Student: The target is the ferritin-like metal-binding protein YciE from Granulicella.

Target sequence: MNPDLTTYLHDHLAGANAAIEVIGLLQKHSGEPVLVSFLTSLLIEVQEDKLTLEKLLSSLSLGPSTLKDSAAWVGSQVVSLKVRGGKNAFGAFEGLEFLSLGIQGKLHLWKALERSVACGGVQDKPDFRLLIERAEVQHRNVEDLRLALATIAL

Starting binder: MFSSSSSSPEQLKKLKKAEKEFAEYIKKKGLDHLDEKTREEQYEAFKKFAADNDVELSEELLRVDFNILIRKLAQ

Here is the predicted structure of the unmutated complex.
Amino acid sequence: MNPDLTTYLHDHLAGANAAIEVIGLLQKHSGEPVLVSFLTSLLIEVQEDKLTLEKLLSSLSLGPSTLKDSAAWVGSQVVSLKVRGGKNAFGAFEGLEFLSLGIQGKLHLWKALERSVACGGVQDKPDFRLLIERAEVQHRNVEDLRLALATIAL
Amino acid sequence: MFSSSSSSPEQLKKLKKAEKEFAEYIKKKGLDHLDEKTREEQYEAFKKFAADNDVELSEELLRVDFNILIRKLAQ
């Protein structure tokens, strides 16, 4: 059992949960068709990536995430307050910035796991190259939206 | 957020229809490259599909939607 690998994976799983919460809040508060359309697709992909990570935890015989969905819960509370109180371009801009940073973290995760000996030996190993490419596109799309909103929000 | 009466679920449906029609157009053309010159011709075509479907978006957001769609089609 590698406790550092377990910690690393659980921390990123908490990040995935926070991202899912922020996507949901932005979808709920946004009237902008481009943002709603994109977030609908992004949510599906992020949920798929979360499942990939959970399956990897299982294949490594590492326990499911601790009940510390509260790390995701705490992050969700902070972002929810800002998004809910800023039902405008600035609130969406801030939410997209959170997602942009989270997707970069996911990029770091996949790149690191691609180099992990433990992950390389599992049955049904994830296609890390494909996951990296997907995260790169996700990040570029989020940044395009965030920067388009910056012209209004700032 | 930036909502007006035109930001309704009806506008989302119109946008998705324009995107679908554009995607079909691109598949028929076989456009696999994303260079600057080809991109602008594709964007002009996308703008026509959006206009034909009564999509009401700023130029900036329409271009962002186009870029997102193109990246998906290029995969």

Tutor: Every structure and binding outcome here is a model's prediction, and none is a measurement.

Student: Give me a call on the binder mutations Met1Ser, Ser8Pro and Glu60Pro: keep, cut, or indifferent?

Tutor: Cut; predicted binding worsens. Met1 rests against the target's His29, Lys87 and Asn88, while serine only grazes Gly31 and Glu32. Pro8 gains contact with target Gly31, but Pro60 gives up glutamate's packing on target Ala148 and hydrogen bond to Thr151. The losses may outweigh the gain.

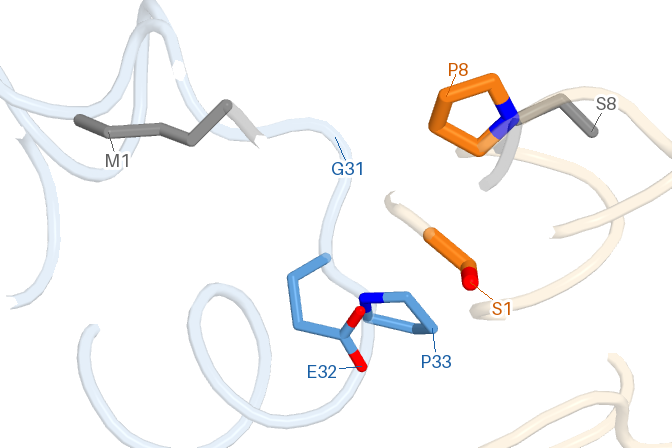
Met1Ser and Ser8Pro near target Gly31, Glu32 and Pro33, with the old binder overlaid on the new pose, old side chains gray, new ones orange and target residues blue. These views use one predicted model apiece and draw its polar contacts as dashes; some don't hold up in repeat predictions, and the text doesn't count them.

Student: Tell me what Ser7His, Leu12Ile and Glu60Thr do to affinity.

Tutor: They lower it, as modelled. Position 7 has no lasting contact either way. In the binder's first helix, Ile12 keeps leucine's contact with target Pro33 but trades Ser37 for Val36. Thr60 still meets target Ala148 but drops the hydrogen bond to Thr151, perhaps because it is too short.

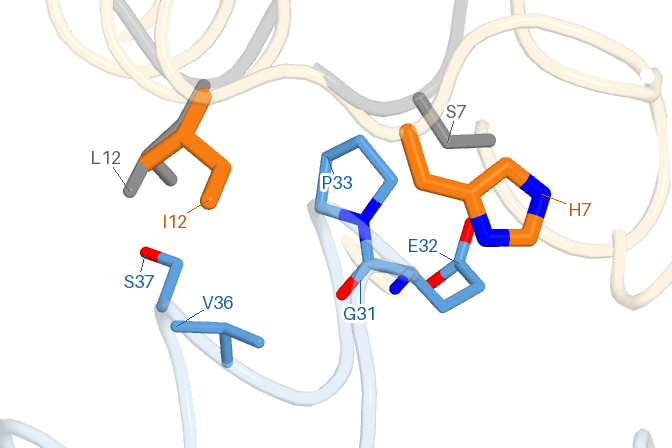
Leu12Ile and Ser7His with target Pro33, Val36 and Ser37.

Student: Tag the Leu61Ala, Ile68Trp, Arg71Trp variant: better, worse or tie.

Tutor: Far worse by prediction, with no reliable bound structure. All three sit in the binder's third helix. In the baseline, Leu61 touches target Glu32, Ile68 nestles against Phe38, Asn141 and Leu145, and Arg71 hydrogen-bonds to Asn141 and forms a salt bridge with Asp144. Tryptophan cannot supply that charge, and two bulky rings may crowd the site.

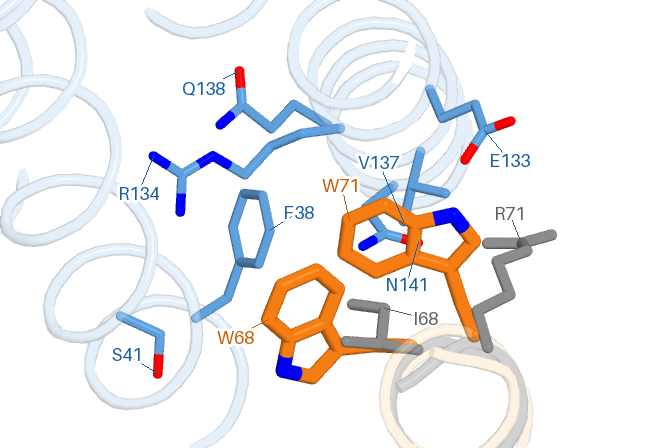
Arg71Trp and Ile68Trp, placed on the baseline pose, near target Phe38, Val137 and Asn141.

Student: Keep, cut, or indifferent on Gln11Phe, Leu57Lys and Glu60Trp?

Tutor: Cut; computed binding falls sharply, and the placement becomes uncertain. Gln11 only brushes target Pro33, but Leu57, in a binder loop, covers target Val34. Lysine would bring a charge to that greasy spot, and Trp60 forfeits glutamate's bond to target Thr151. Either could contribute.

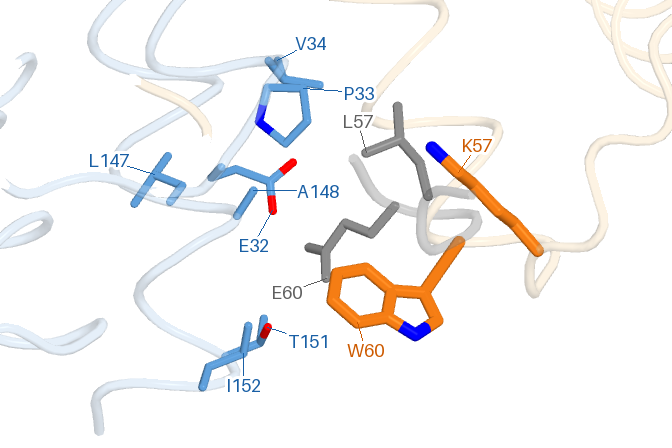
Glu60Trp and Leu57Lys, placed on the baseline pose, near target Val34, Ala148 and Thr151.

Student: What do Ser3Lys, Leu15Phe and Leu57Gln do to affinity?

Tutor: They lower predicted affinity. Position 3, previously free, forms backbone hydrogen bonds with target Gly31 and Glu32. Phe15 adds target Ser37 to leucine's Pro33 and Val34. Gln57 stays on target Val34 and hydrogen-bonds to its backbone and to Glu32. Although Met1 leaves target Lys87, these are mostly gains, so the contacts don't explain the decline.

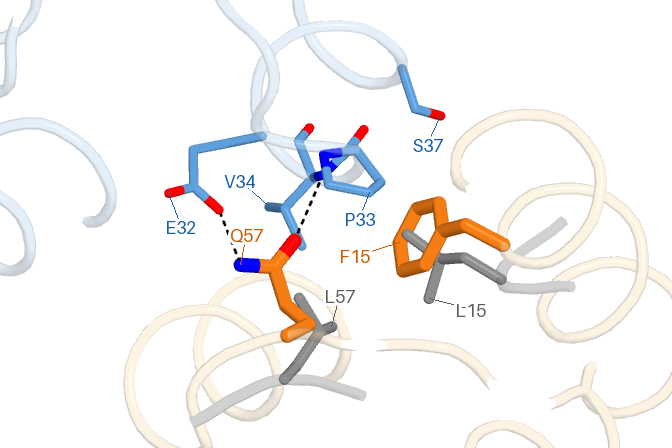
Leu15Phe and Leu57Gln beside target Glu32, Pro33, Val34 and Ser37.

Student: Better, worse or tie for Ser8Pro, Leu57Val and Ser58Ala?

Tutor: Better in the prediction, so all three enter the baseline. Pro8 meets target Gly31, Val57 covers Pro33 as well as Val34, and position 58 remains out of contact. The binder shifts: Leu61 gains target Val34 and Ile152, while Met1 and Phe2 lose contacts. Closer nonpolar packing plausibly helps, though no mutation earns the credit alone.

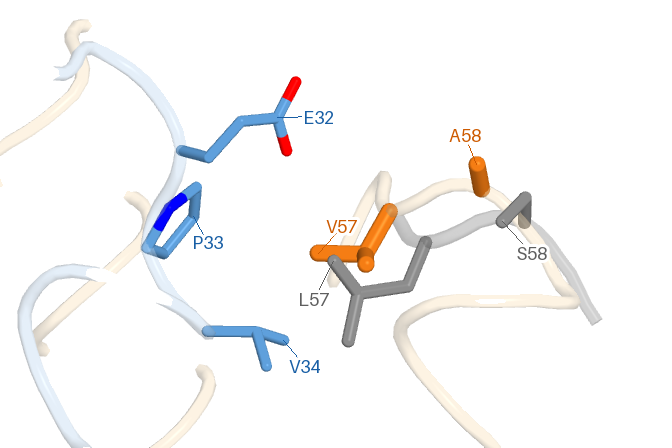
Leu57Val and Ser58Ala near target Glu32, Pro33 and Val34.

Student: Your call on Met1Ser, Glu60Pro and Ile68Val?

Tutor: Cut; modelled binding worsens. Met1 is unengaged in this baseline, and Ser1 adds a backbone hydrogen bond to target Gly31. Position 60 skims target Ala148 and Thr151 either way. Val68 keeps isoleucine's contacts with target Phe38 and Asn141. Being smaller, it may fill that space less well, but the contacts show no clear cause.

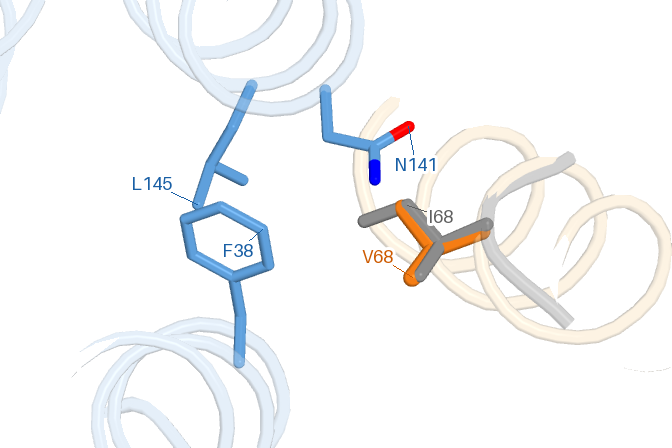
Ile68Val with target Phe38, Asn141 and Leu145.

Student: How does affinity respond to Pro8Lys, Leu15Ala and Arg71Ala?

Tutor: It is predicted to drop steeply, and no dependable pose emerges. Pro8's contact with target Gly31 is at stake, Ala15 has little with which to cover target Pro33 and Val34, and Ala71 cannot pair with Asp144. Weakening both binder helices at once is probably too much.

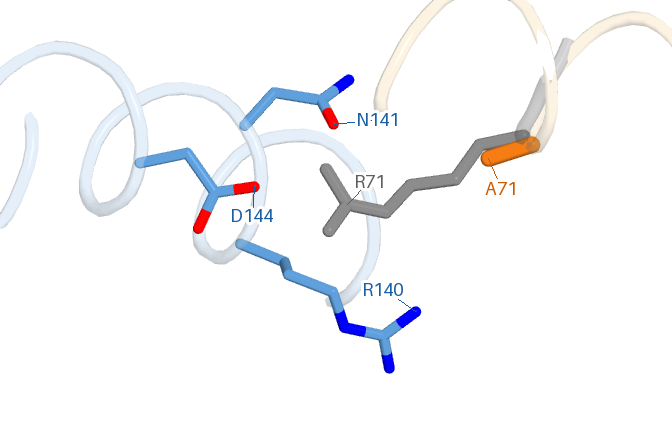
Arg71Ala, placed on the baseline pose, facing target Arg140, Asn141 and Asp144.

Student: Tag the variant with Leu12Tyr, Lys72Ile and Gln75Lys.

Tutor: Worse, as computed. Tyr12 retains leucine's contacts with target Pro33 and Ser37 and adds Val36. Position 72 stays clear of the target, and Lys75 loses a faint touch on target Val137. The ring may fit less comfortably than leucine, though the contacts don't establish that.

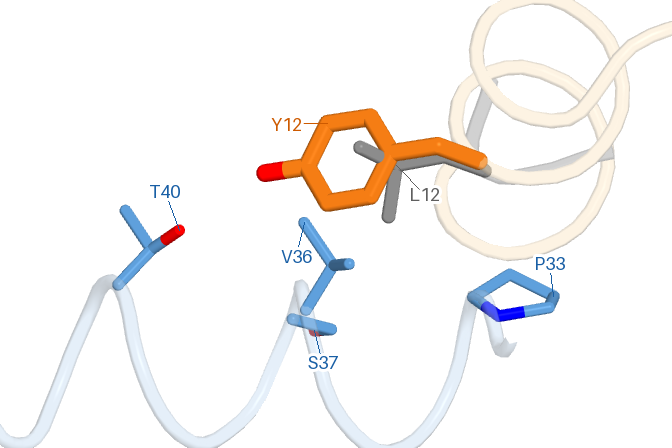
Leu12Tyr beside target Pro33, Val36, Ser37 and Thr40.

Student: Keep, cut, or indifferent on Glu19His, Glu60His and Ile68Gln?

Tutor: Cut; predicted binding is much worse. Position 19 still grazes target Ser37, and His60 settles onto Ala148 and Ile152. Gln68 hydrogen-bonds to the backbone of target Asn141 but abandons Phe38. The binder's Leu61 also leaves target Ile152, and Arg71 stops leaning on Arg140. A polar amide is probably a poor substitute for isoleucine against an aromatic ring.

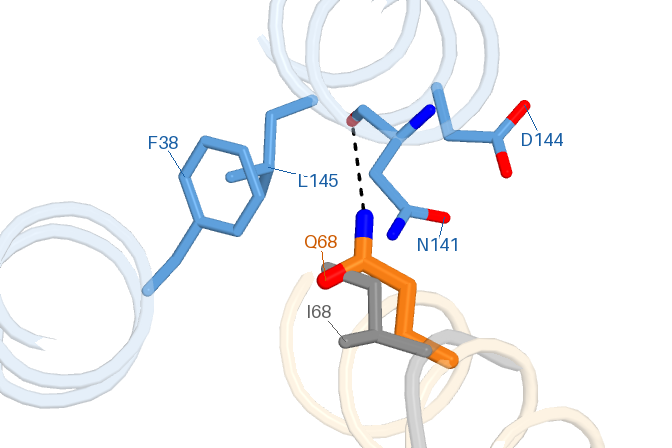
Ile68Gln near target Phe38, Asn141 and Leu145.

Student: What happens to affinity with Leu12Asp, Val64Gln and Arg71Ser?

Tutor: The model lowers it greatly and cannot place the binder with confidence. Asp12 puts a charge where leucine meets target Pro33. Gln64 is longer and more polar than the valine lying against target Asp144 and Leu145. Ser71 removes the salt bridge to that aspartate. Any of these could be responsible.

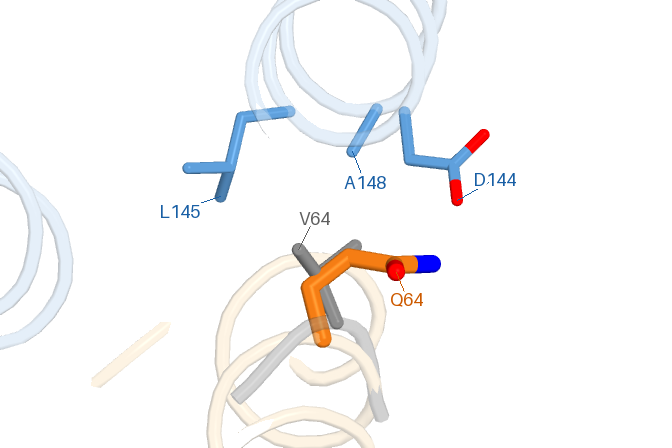
Val64Gln with target Asp144, Leu145 and Ala148.

Student: Better, worse or tie for Met1Ser, Glu60Pro and Val64Ala?

Tutor: Better, by prediction, and the baseline takes all three. Ser1 lightly touches target Gly31 and Glu32. Ala64 keeps valine's contacts with target Asp144 and Leu145, and Pro60 now sits against Ala148 and Thr151, though Leu61 leaves Val34. Met1Ser and Glu60Pro lose on the same baseline when paired with Ile68Val, so the context matters. Perhaps the smaller alanine lets the helix lie closer.

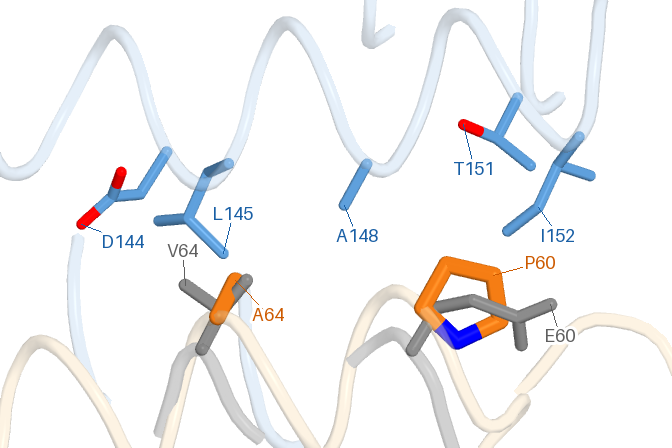
Val64Ala and Glu60Pro along target Asp144, Leu145, Ala148 and Thr151.

Student: Give me a call on Leu15Tyr, Lys48Gln and Ile70Leu.

Tutor: Cut; binding is expected to worsen. Positions 48 and 70 make no steady contact before or after. Tyr15 extends beyond target Pro33 and Val34 to Ser37. Leu12 and Leu61 find new partners but lose target Pro33 and Ile152 respectively, and Pro60 loses Thr151. The larger ring may nudge the binder out of position.

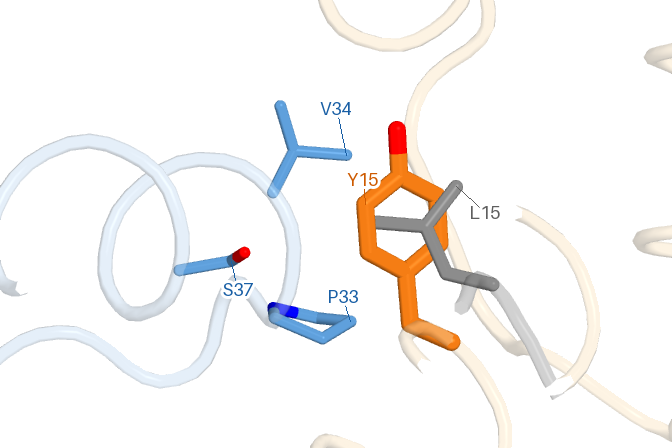
Leu15Tyr against target Pro33, Val34 and Ser37.

Student: Tell me what Val57His, Pro60Ala and Leu61Asn do to affinity.

Tutor: They lower it drastically in the model, leaving no trustworthy pose. In the baseline, Val57 covers target Pro33 and Val34, Pro60 meets Ala148 and Thr151, and Leu61 spans Glu32, Leu149 and Ile152. Histidine and asparagine likely suit this largely hydrophobic surface poorly.

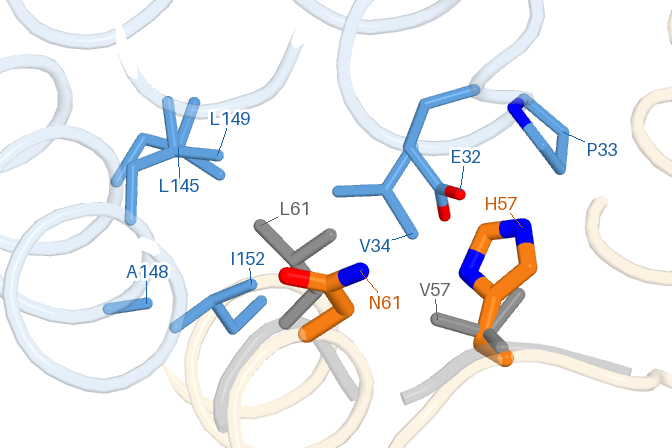
Leu61Asn and Val57His, placed on the baseline pose, near target Pro33, Val34, Leu149 and Ile152.

Student: Tag the Pro8Ala, Lys48Gln, Asp65Ala variant.

Tutor: A predicted tie, so the baseline stands. Position 8 now only brushes target Gly31 with either residue, and position 48 stays out of contact. Ala65 touches target Val34 just as aspartate does, which suggests that this contact doesn't need the charge.

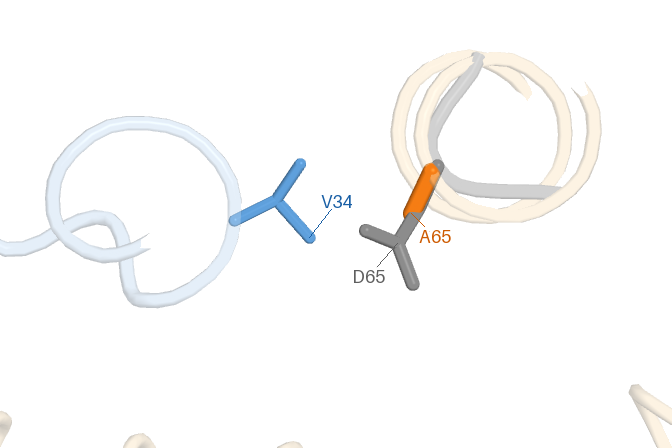
Asp65Ala beside target Val34.

Student: Keep, cut, or indifferent on Leu12Tyr, Lys16Glu and Val57Pro?

Tutor: Cut; computed binding worsens. Tyr12 trades target Pro33 for Val36, and Glu16 loses lysine's hydrogen bond to Ser37. Pro57 preserves valine's contacts. Despite gains around target Glu32 to Val34, the binder's third helix lets go of target Phe38, Thr151 and Ile152, which may account for the decline.

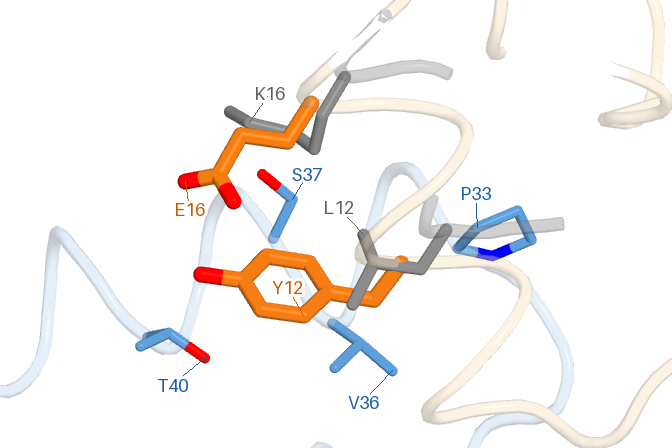
Leu12Tyr and Lys16Glu near target Pro33, Val36, Ser37 and Thr40.

Student: Which design is best overall?

Tutor: The one carrying Met1Ser, Ser8Pro, Leu57Val, Ser58Ala, Glu60Pro and Val64Ala. It is predicted to bind better than the start, with a confidently modelled interface.

Final binder: SFSSSSSPPEQLKKLKKAEKEFAEYIKKKGLDHLDEKTREEQYEAFKKFAADNDVEVAEPLLRADFNILIRKLAQ

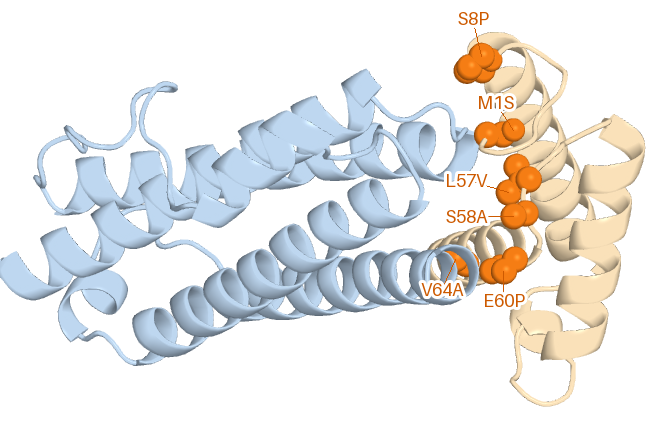
The whole final complex, with the target pale blue, the binder pale orange and side chains that differ from the start as orange spheres.

Student: What does this target want from a binder?

Tutor: The predictions favor aliphatic side chains over target Pro33 and Val34, supplied by the binder's Leu12, Leu15 and Val57, with Lys16 hydrogen-bonding to target Ser37. Along the third helix, they favor compact Pro60 and Ala64 together against the stretch from target Asp144 to Thr151, Leu61 on Leu149 and Ile152, and Ile68 on Phe38 and Leu145. Arg71 provides a positive charge for target Asp144 and a hydrogen bond to Asn141. Binder positions 8, 48 and 65 appear more forgiving.

Since every round combines mutations, these preferences are inferences. They argue against aromatic rings at binder positions 12 and 15, polar or charged residues at 12, 57, 61, 64 and 68, and giving up Arg71. Extra hydrogen bonds don't appear to make up for poorer nonpolar packing.